The surface this nanobody covers on its target, a DUF2958 domain-containing protein from Tenacibaculum, combines exposed strands, a short helix and the surrounding loops, and is rich in acidic and aromatic residues.

Target: MELLTDTLRKRFQEIGRQDNTSDPIVIAKFFNPSGAGTWFATEYYPEDQVFYCYVTGLFEDEWGYTSLIEMKAYKSQFGLGIERDICFQEQRFSKIKEIHGE

Starting nanobody: EVQLQASGGGFVQPGGSLRLSCAASGSTRSLVSVGWFRQAPGKEREFVSAIRVFRDRKSYYADSVKGRFTISRDNSKNTVYLQMNSLRAEDTATYYCAPGGLPLLEDAEGYWGQGTQVTVSS

Numbering is sequential along each chain rather than by an antibody scheme. At the start, CDR1 and CDR2 lie over the target's strand residues Val50 and Tyr65, flanked by Asp48 and Glu62, while CDR3 reaches Trp39, Leu58, Glu70 and Tyr74. All structures and binding changes here are computed, not measured. Mutations are always in the binder, and each variant is compared with the parent sequence, the best design so far.

## Positions 107 and 108

The Asp107→Asn, Ala108→Glu variant is predicted to bind about as tightly as the parent sequence. Before and after, these CDR3 residues only graze the target loop around Lys75, which may explain why moving a negative charge matters little. The binder's Pro103 loses contact with target Leu58, and the parent sequence stays.

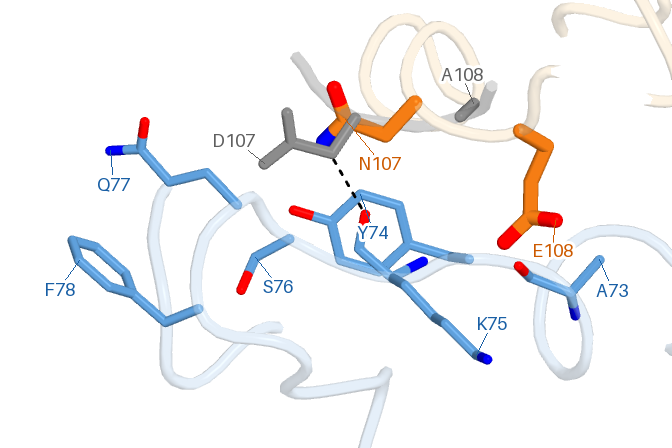
Asp107→Asn and Ala108→Glu beside target Tyr74 to Gln77, with old side chains gray, new ones orange and target residues blue. The close-ups each come from a single predicted structure, whose polar contacts are dashed; the description keeps to bonds found in a majority of the models.

## Positions 54 and 106

With Phe54→Gly and Glu106→Ser, the binder is expected to associate less readily. The CDR2 phenylalanine rests against target Asp48, Val50 and Tyr65, and glycine leaves that patch bare. Ser106 gains a hydrogen bond to the target's Ala73 backbone, apparently too little to repay the lost ring. Neither mutation is kept.

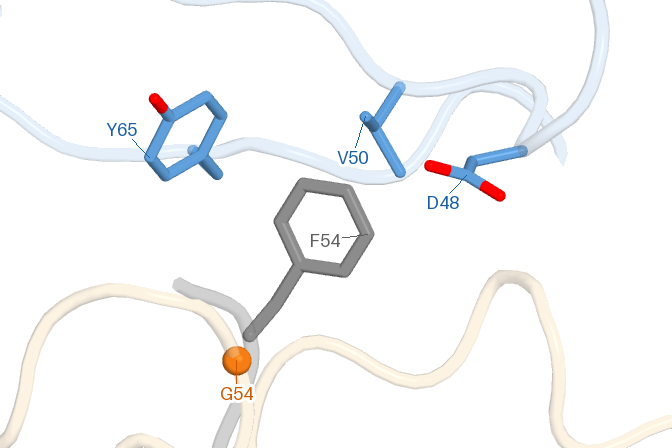
Phe54→Gly with target Asp48, Val50 and Tyr65.

## Positions 30 and 106

The modelled grip of the Ser30→Arg, Glu106→Leu variant is looser than before. In CDR1, Ser30's backbone hydrogen bond to target Ser67 gives way to arginine leaning on target Asp48, which the binder's Arg29 no longer lies against. Leu106, like the glutamate, finds no steady partner, and binder Leu102 leaves target Trp39. The added positive charge seems to disturb more than it supplies, so the parent sequence stays.

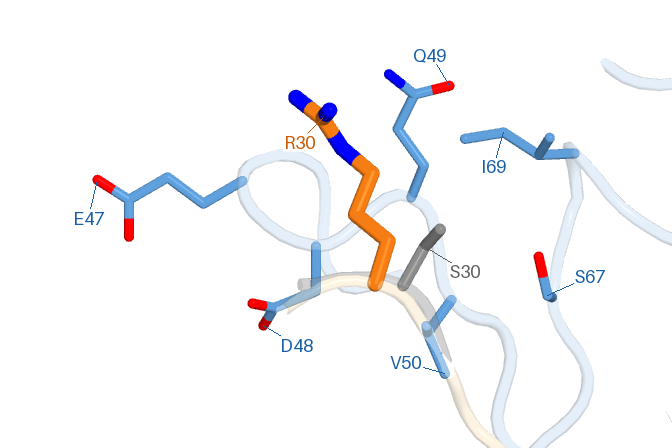
Ser30→Arg near target Asp48 and Ser67.

## Positions 32 and 106

Following Val32→Thr and Glu106→Gly, predicted affinity increases. Threonine has valine's branched shape, so it keeps the CDR1 contacts with target Val50, Tyr65, Thr66 and Ser67, and it adds a hydrogen bond to Glu70. Gly106 makes no steady contact but removes a negative charge near an acidic target. In CDR3, Leu105 gains target Tyr74 while Pro103 loses Leu58. Either mutation could be responsible, and both enter the parent sequence.

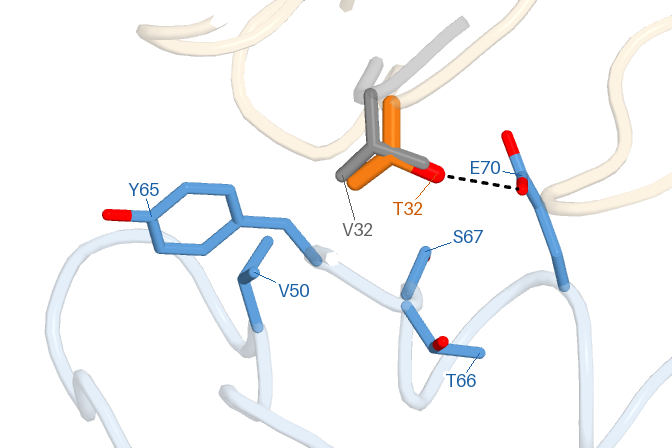
Val32→Thr among target Val50, Tyr65, Thr66, Ser67 and Glu70.

## Positions 56 and 104

On this prediction, Asp56→Asn with Leu104→Arg would weaken binding. Residue 56 still touches target Tyr65, and residue 104 still touches Leu58, though a charged arginine is probably a poorer partner for that hydrophobic side chain. Binder Arg52 also loses its hydrogen bond to the target's Trp63 backbone. The pair is dropped.

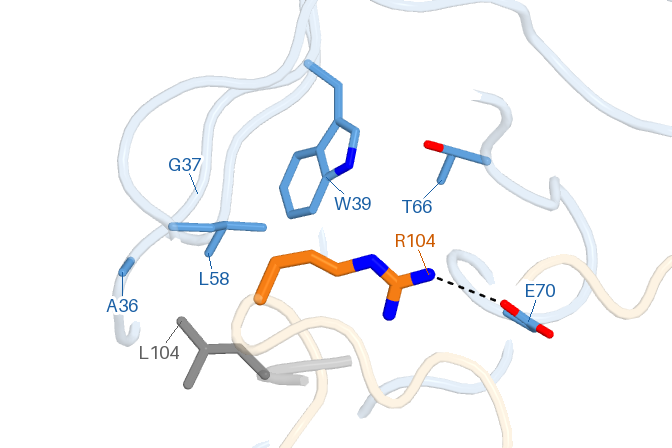
Leu104→Arg near target Trp39, Leu58 and Glu70.

## Positions 29 and 101

The Arg29→Ser, Gly101→Leu variant is predicted to bind more tightly than the parent sequence. Arg29 gives up salt bridges to target Glu47 and Asp48 and a hydrogen bond to the Glu47 backbone, leaving a serine that just brushes Asp48. In CDR3, residue 101 trades a backbone hydrogen bond to target Glu70 for leucine contact with Phe59. Covering that ring plausibly outweighs salt bridges that compete with water, although the effects cannot be separated. Both mutations are carried forward.

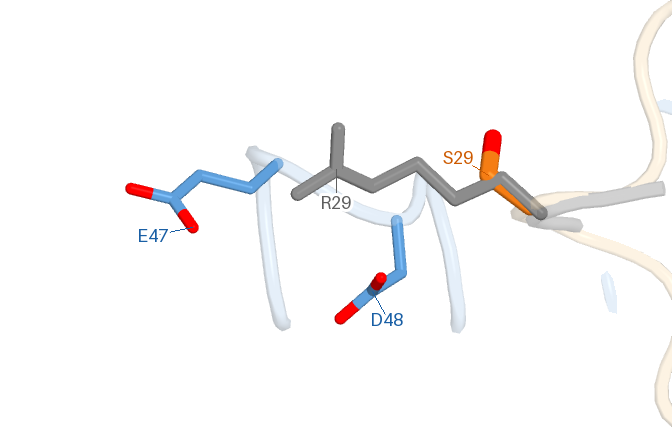
Arg29→Ser beside target Glu47 and Asp48.

## Positions 55 and 56

Carrying Arg55→Gly and Asp56→Gly, the binder is expected to associate less readily. Arg55 sits near the like charge of target Arg17, but it also hydrogen-bonds to Tyr45, pairs with Asp48 and, with binder Asp56, covers Tyr65. The glycines keep only a faint touch on Tyr65 and may loosen CDR2, which seems to cost more than any relief of repulsion returns. The parent sequence stays.

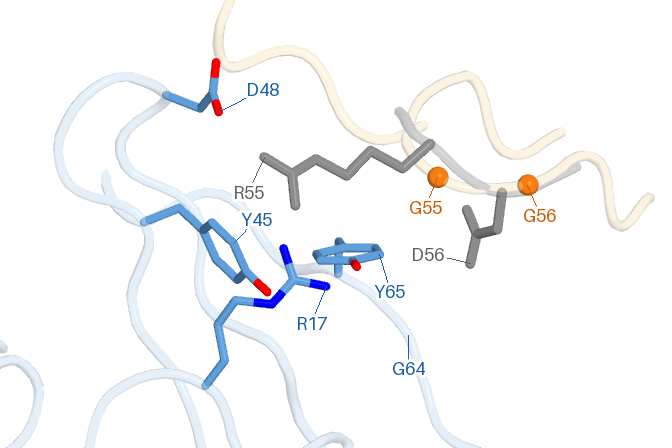
Arg55→Gly and Asp56→Gly with target Arg17, Tyr45, Asp48 and Tyr65.

## Positions 105 and 106

The Leu105→Met, Gly106→Met variant has a looser computed grip. Leu105 nestles against target Ala36 and Leu58, and Gly106 skims Tyr74, whereas neither methionine holds a steady contact. Hydrophobicity alone appears insufficient in this stretch of CDR3, and neither mutation is kept.

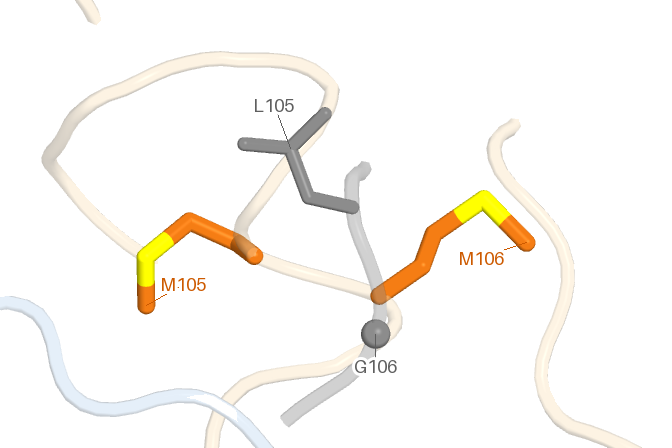
Leu105→Met and Gly106→Met, with the old binder laid onto the new pose and no target residue close enough to draw.

## Positions 56 and 106

After Asp56→Tyr and Gly106→Phe, predicted affinity falls steeply. Tyr56 keeps target Tyr65 and even adds a hydrogen bond to the Trp63 backbone, but Phe106 finds no partner. Binder Tyr60 and Leu104 lose target Phe59 and Leu58, respectively, suggesting that the added bulk shifts the binder off this hydrophobic patch. Both are discarded.

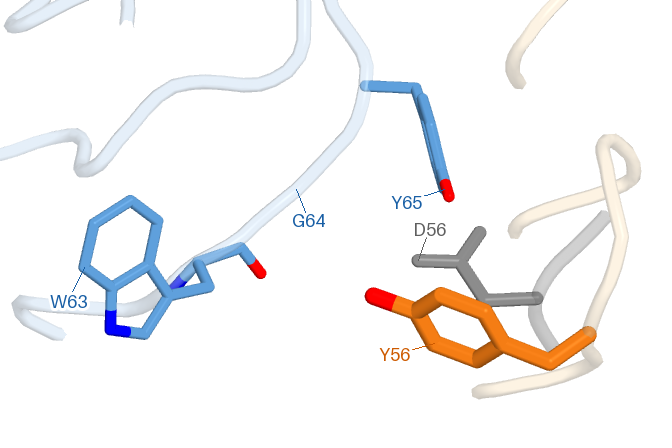
Asp56→Tyr beside target Trp63, Gly64 and Tyr65.

## Positions 52 and 54

Arg52→Tyr with Phe54→Val would, by this prediction, make binding much weaker. The pair removes CDR2's arginine bridge to target Glu62 and the ring covering Tyr45, Asp48, Val50 and Tyr65. The variant cannot be placed reliably, so its new contacts are unknown, and the parent sequence stays.

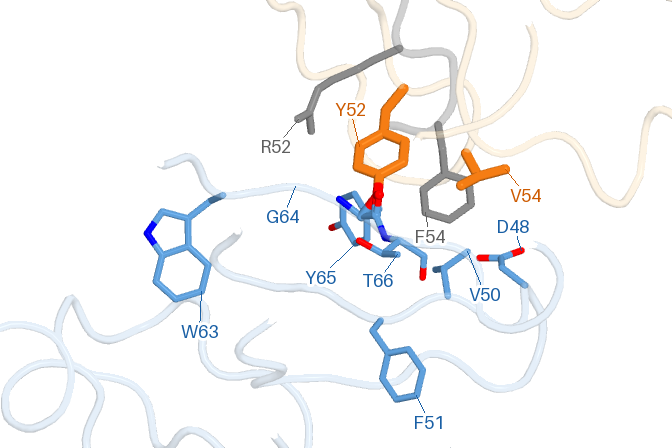
Arg52→Tyr and Phe54→Val with target Asp48, Val50, Trp63 and Tyr65.

## Positions 32 and 102

The Thr32→Trp, Leu102→Tyr variant is predicted to bind far less tightly. Trp32 reaches target Val50, Ser67 and Glu70 but loses Tyr65 and Thr66. Tyr102 keeps Tyr74 and bonds to the Lys75 backbone, yet abandons Trp39, Glu70 and Met71. Binder Ser33 and Lys58 gain hydrogen bonds, while the salt bridges from Arg52 to target Glu62 and Lys58 to Glu60 break. The larger rings probably unseat the binder, and neither is kept.

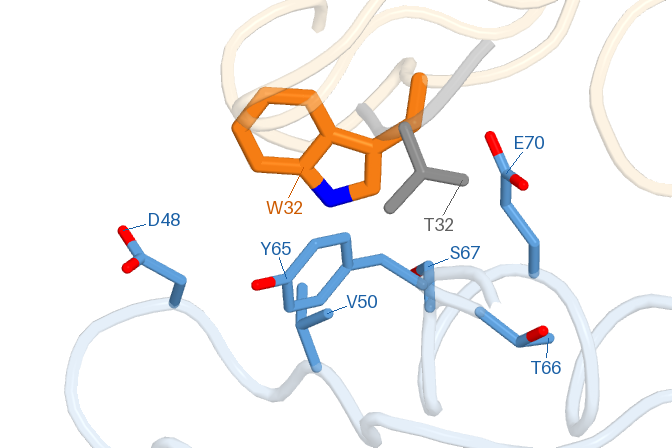
Thr32→Trp among target Val50, Tyr65, Ser67 and Glu70.

## Positions 30 and 52

With Ser30→Gly and Arg52→Tyr, modelled association is much poorer. Gly30 keeps the backbone bond to target Ser67 and adds one to Asp48. Tyr52 cannot replace the salt bridge to Glu62 and only skirts Gly64 and Tyr65. Binder Lys58 also loses its bridge to Glu60, and Leu104 leaves target Leu58, though Asp107 gains Gln77. The lost arginine is the likelier cause, and the pair is dropped.

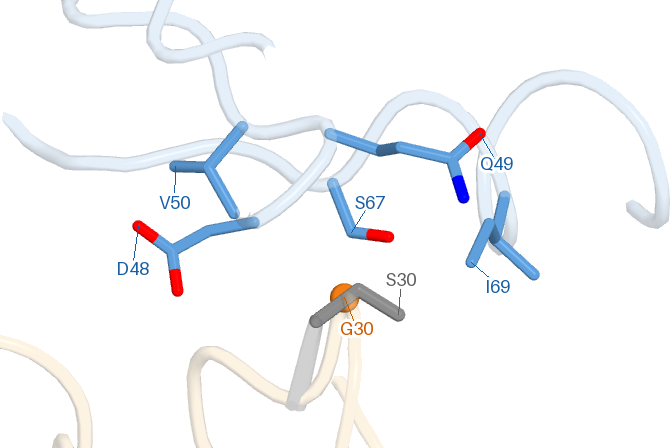
Ser30→Gly near target Asp48 and Ser67.

## Positions 32 and 54

The predicted grip of the Thr32→Leu, Phe54→Lys variant is far looser. Both original residues sit on target Val50 and Tyr65. Leucine may be too large for the threonine's place, and lysine lacks a flat aromatic face, but no dependable binding geometry emerges to check this. The parent sequence stays.

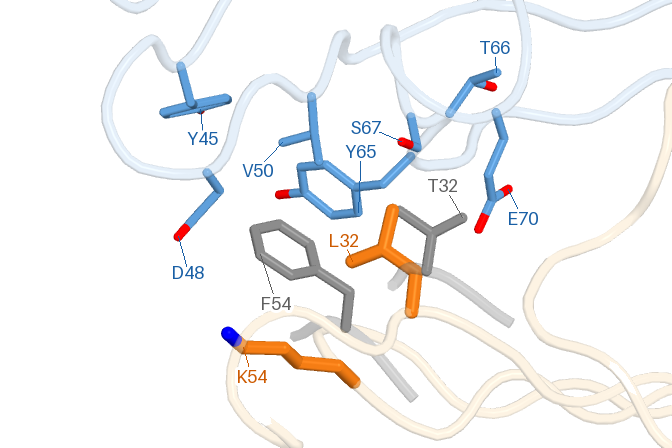
Thr32→Leu and Phe54→Lys with target Val50, Tyr65 and Glu70.

## Positions 32 and 54 again

Computed affinity drops sharply with Thr32→Asp and Phe54→Gln, and the binder's placement is again uncertain. Aspartate would put a negative charge where threonine bonds to target Glu70, and glutamine would offer Val50 and Tyr65 less nonpolar surface. Neither is kept.

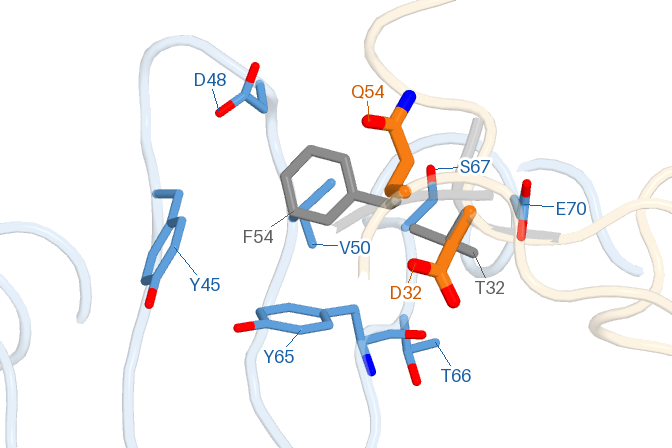
Thr32→Asp and Phe54→Gln, laid onto the earlier design's pose, with target Val50, Tyr65 and Glu70.

## Positions 31 and 33

Leu31→Ala with Ser33→Asn is predicted to make binding much weaker. Residue 31 only grazes target Glu70 in either form, and Asn33 adds a marginal touch on Tyr65, so the contacts do not explain the loss. These residues may support the shape of CDR1. The parent sequence stays.

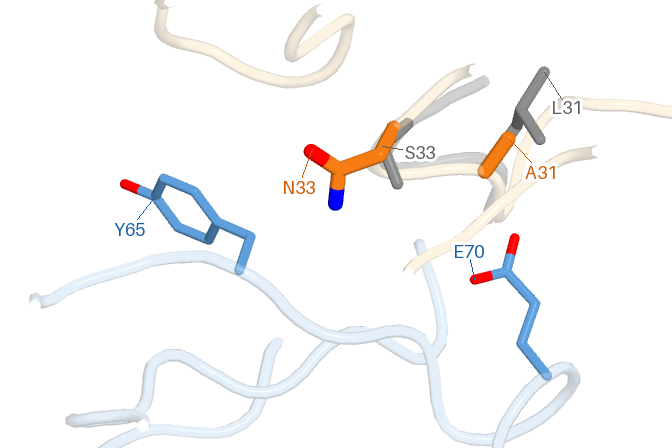
Leu31→Ala and Ser33→Asn near target Tyr65 and Glu70.

## Positions 54 and 107

The Phe54→Tyr, Asp107→Gly variant is predicted to bind more tightly. Tyrosine keeps the ring on target Asp48, Val50 and Tyr65 and adds a hydrogen bond to Asp48, though the Tyr45 contact goes. Gly107, like the aspartate, stays at the fringe of the target's Lys75 loop, but sheds a negative charge. Either could help, and both join the parent sequence.

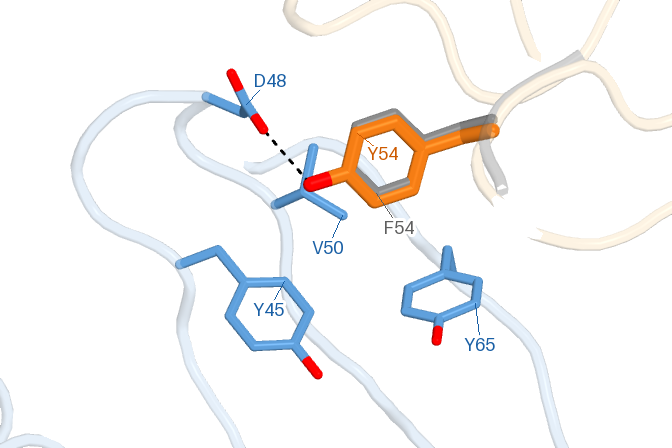
Phe54→Tyr with target Tyr45, Asp48, Val50 and Tyr65.

## Positions 32 and 54 revisited

With Thr32→Val and Tyr54→Ile, the binder is expected to associate far less readily. Val32 keeps target Val50 and Ser67 but loses Tyr65 and Thr66, while Ile54 gives up Asp48 and Val50 and scarcely reaches Tyr65. Binder Arg55 loses its bond to target Tyr45, and Lys58 its bridge to Glu60. Since valine fits in the starting design, the missing ring is the stronger suspect. Both are discarded.

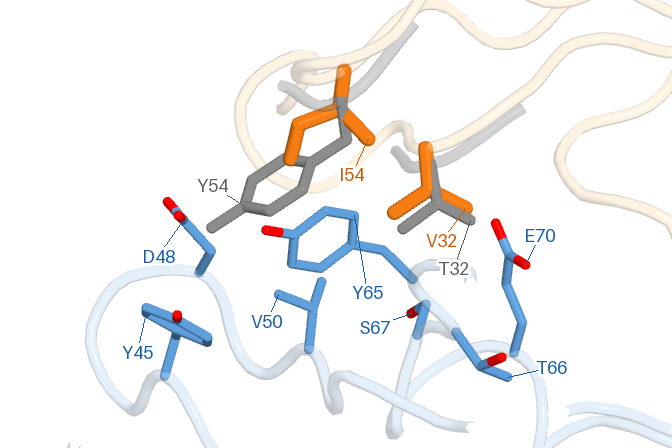
Thr32→Val and Tyr54→Ile with target Asp48, Val50, Tyr65 and Thr66.

## What this target wants

The best design carries Arg29→Ser, Val32→Thr, Phe54→Tyr, Gly101→Leu, Glu106→Gly and Asp107→Gly. It is predicted to bind far better than the start, with a confidently modelled interface.

Final nanobody: EVQLQASGGGFVQPGGSLRLSCAASGSTSSLTSVGWFRQAPGKEREFVSAIRVYRDRKSYYADSVKGRFTISRDNSKNTVYLQMNSLRAEDTATYYCAPGLLPLLGGAEGYWGQGTQVTVSS

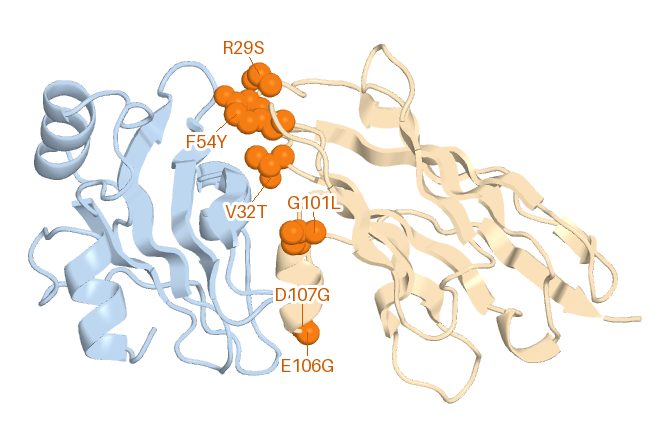
The whole final complex, with the target pale blue, the binder pale orange and side chains that differ from the start as orange spheres.

The predictions favor a small branched residue at binder position 32 and an aromatic ring at 54, together covering target Val50 and Tyr65. Tyr54 also bonds to Asp48, whereas Thr32's bond to Glu70 is absent from the final model, so its shape may matter more. They favor keeping Arg52 and Lys58 opposite target Glu62 and Glu60, and Arg55 against Tyr45, while Arg29's salt bridges appear dispensable.

In CDR3, they favor leucines at 101 and 104 against target Phe59, at 102 against Trp39, Met71 and Tyr74, and at 105 against Ala36, Leu58 and Tyr74. Glycines at 106 and 107 suit a loop that ends up bonding to target Tyr74 and Lys75 through its backbone.

Because every mutation comes paired, individual assignments remain inferences. With that caution, the predictions argue against removing the ring at 54, putting bulk or negative charge at 32, replacing Arg52 with tyrosine, adding large hydrophobic side chains at 106, or changing Leu31 and Ser33 merely because they make little contact.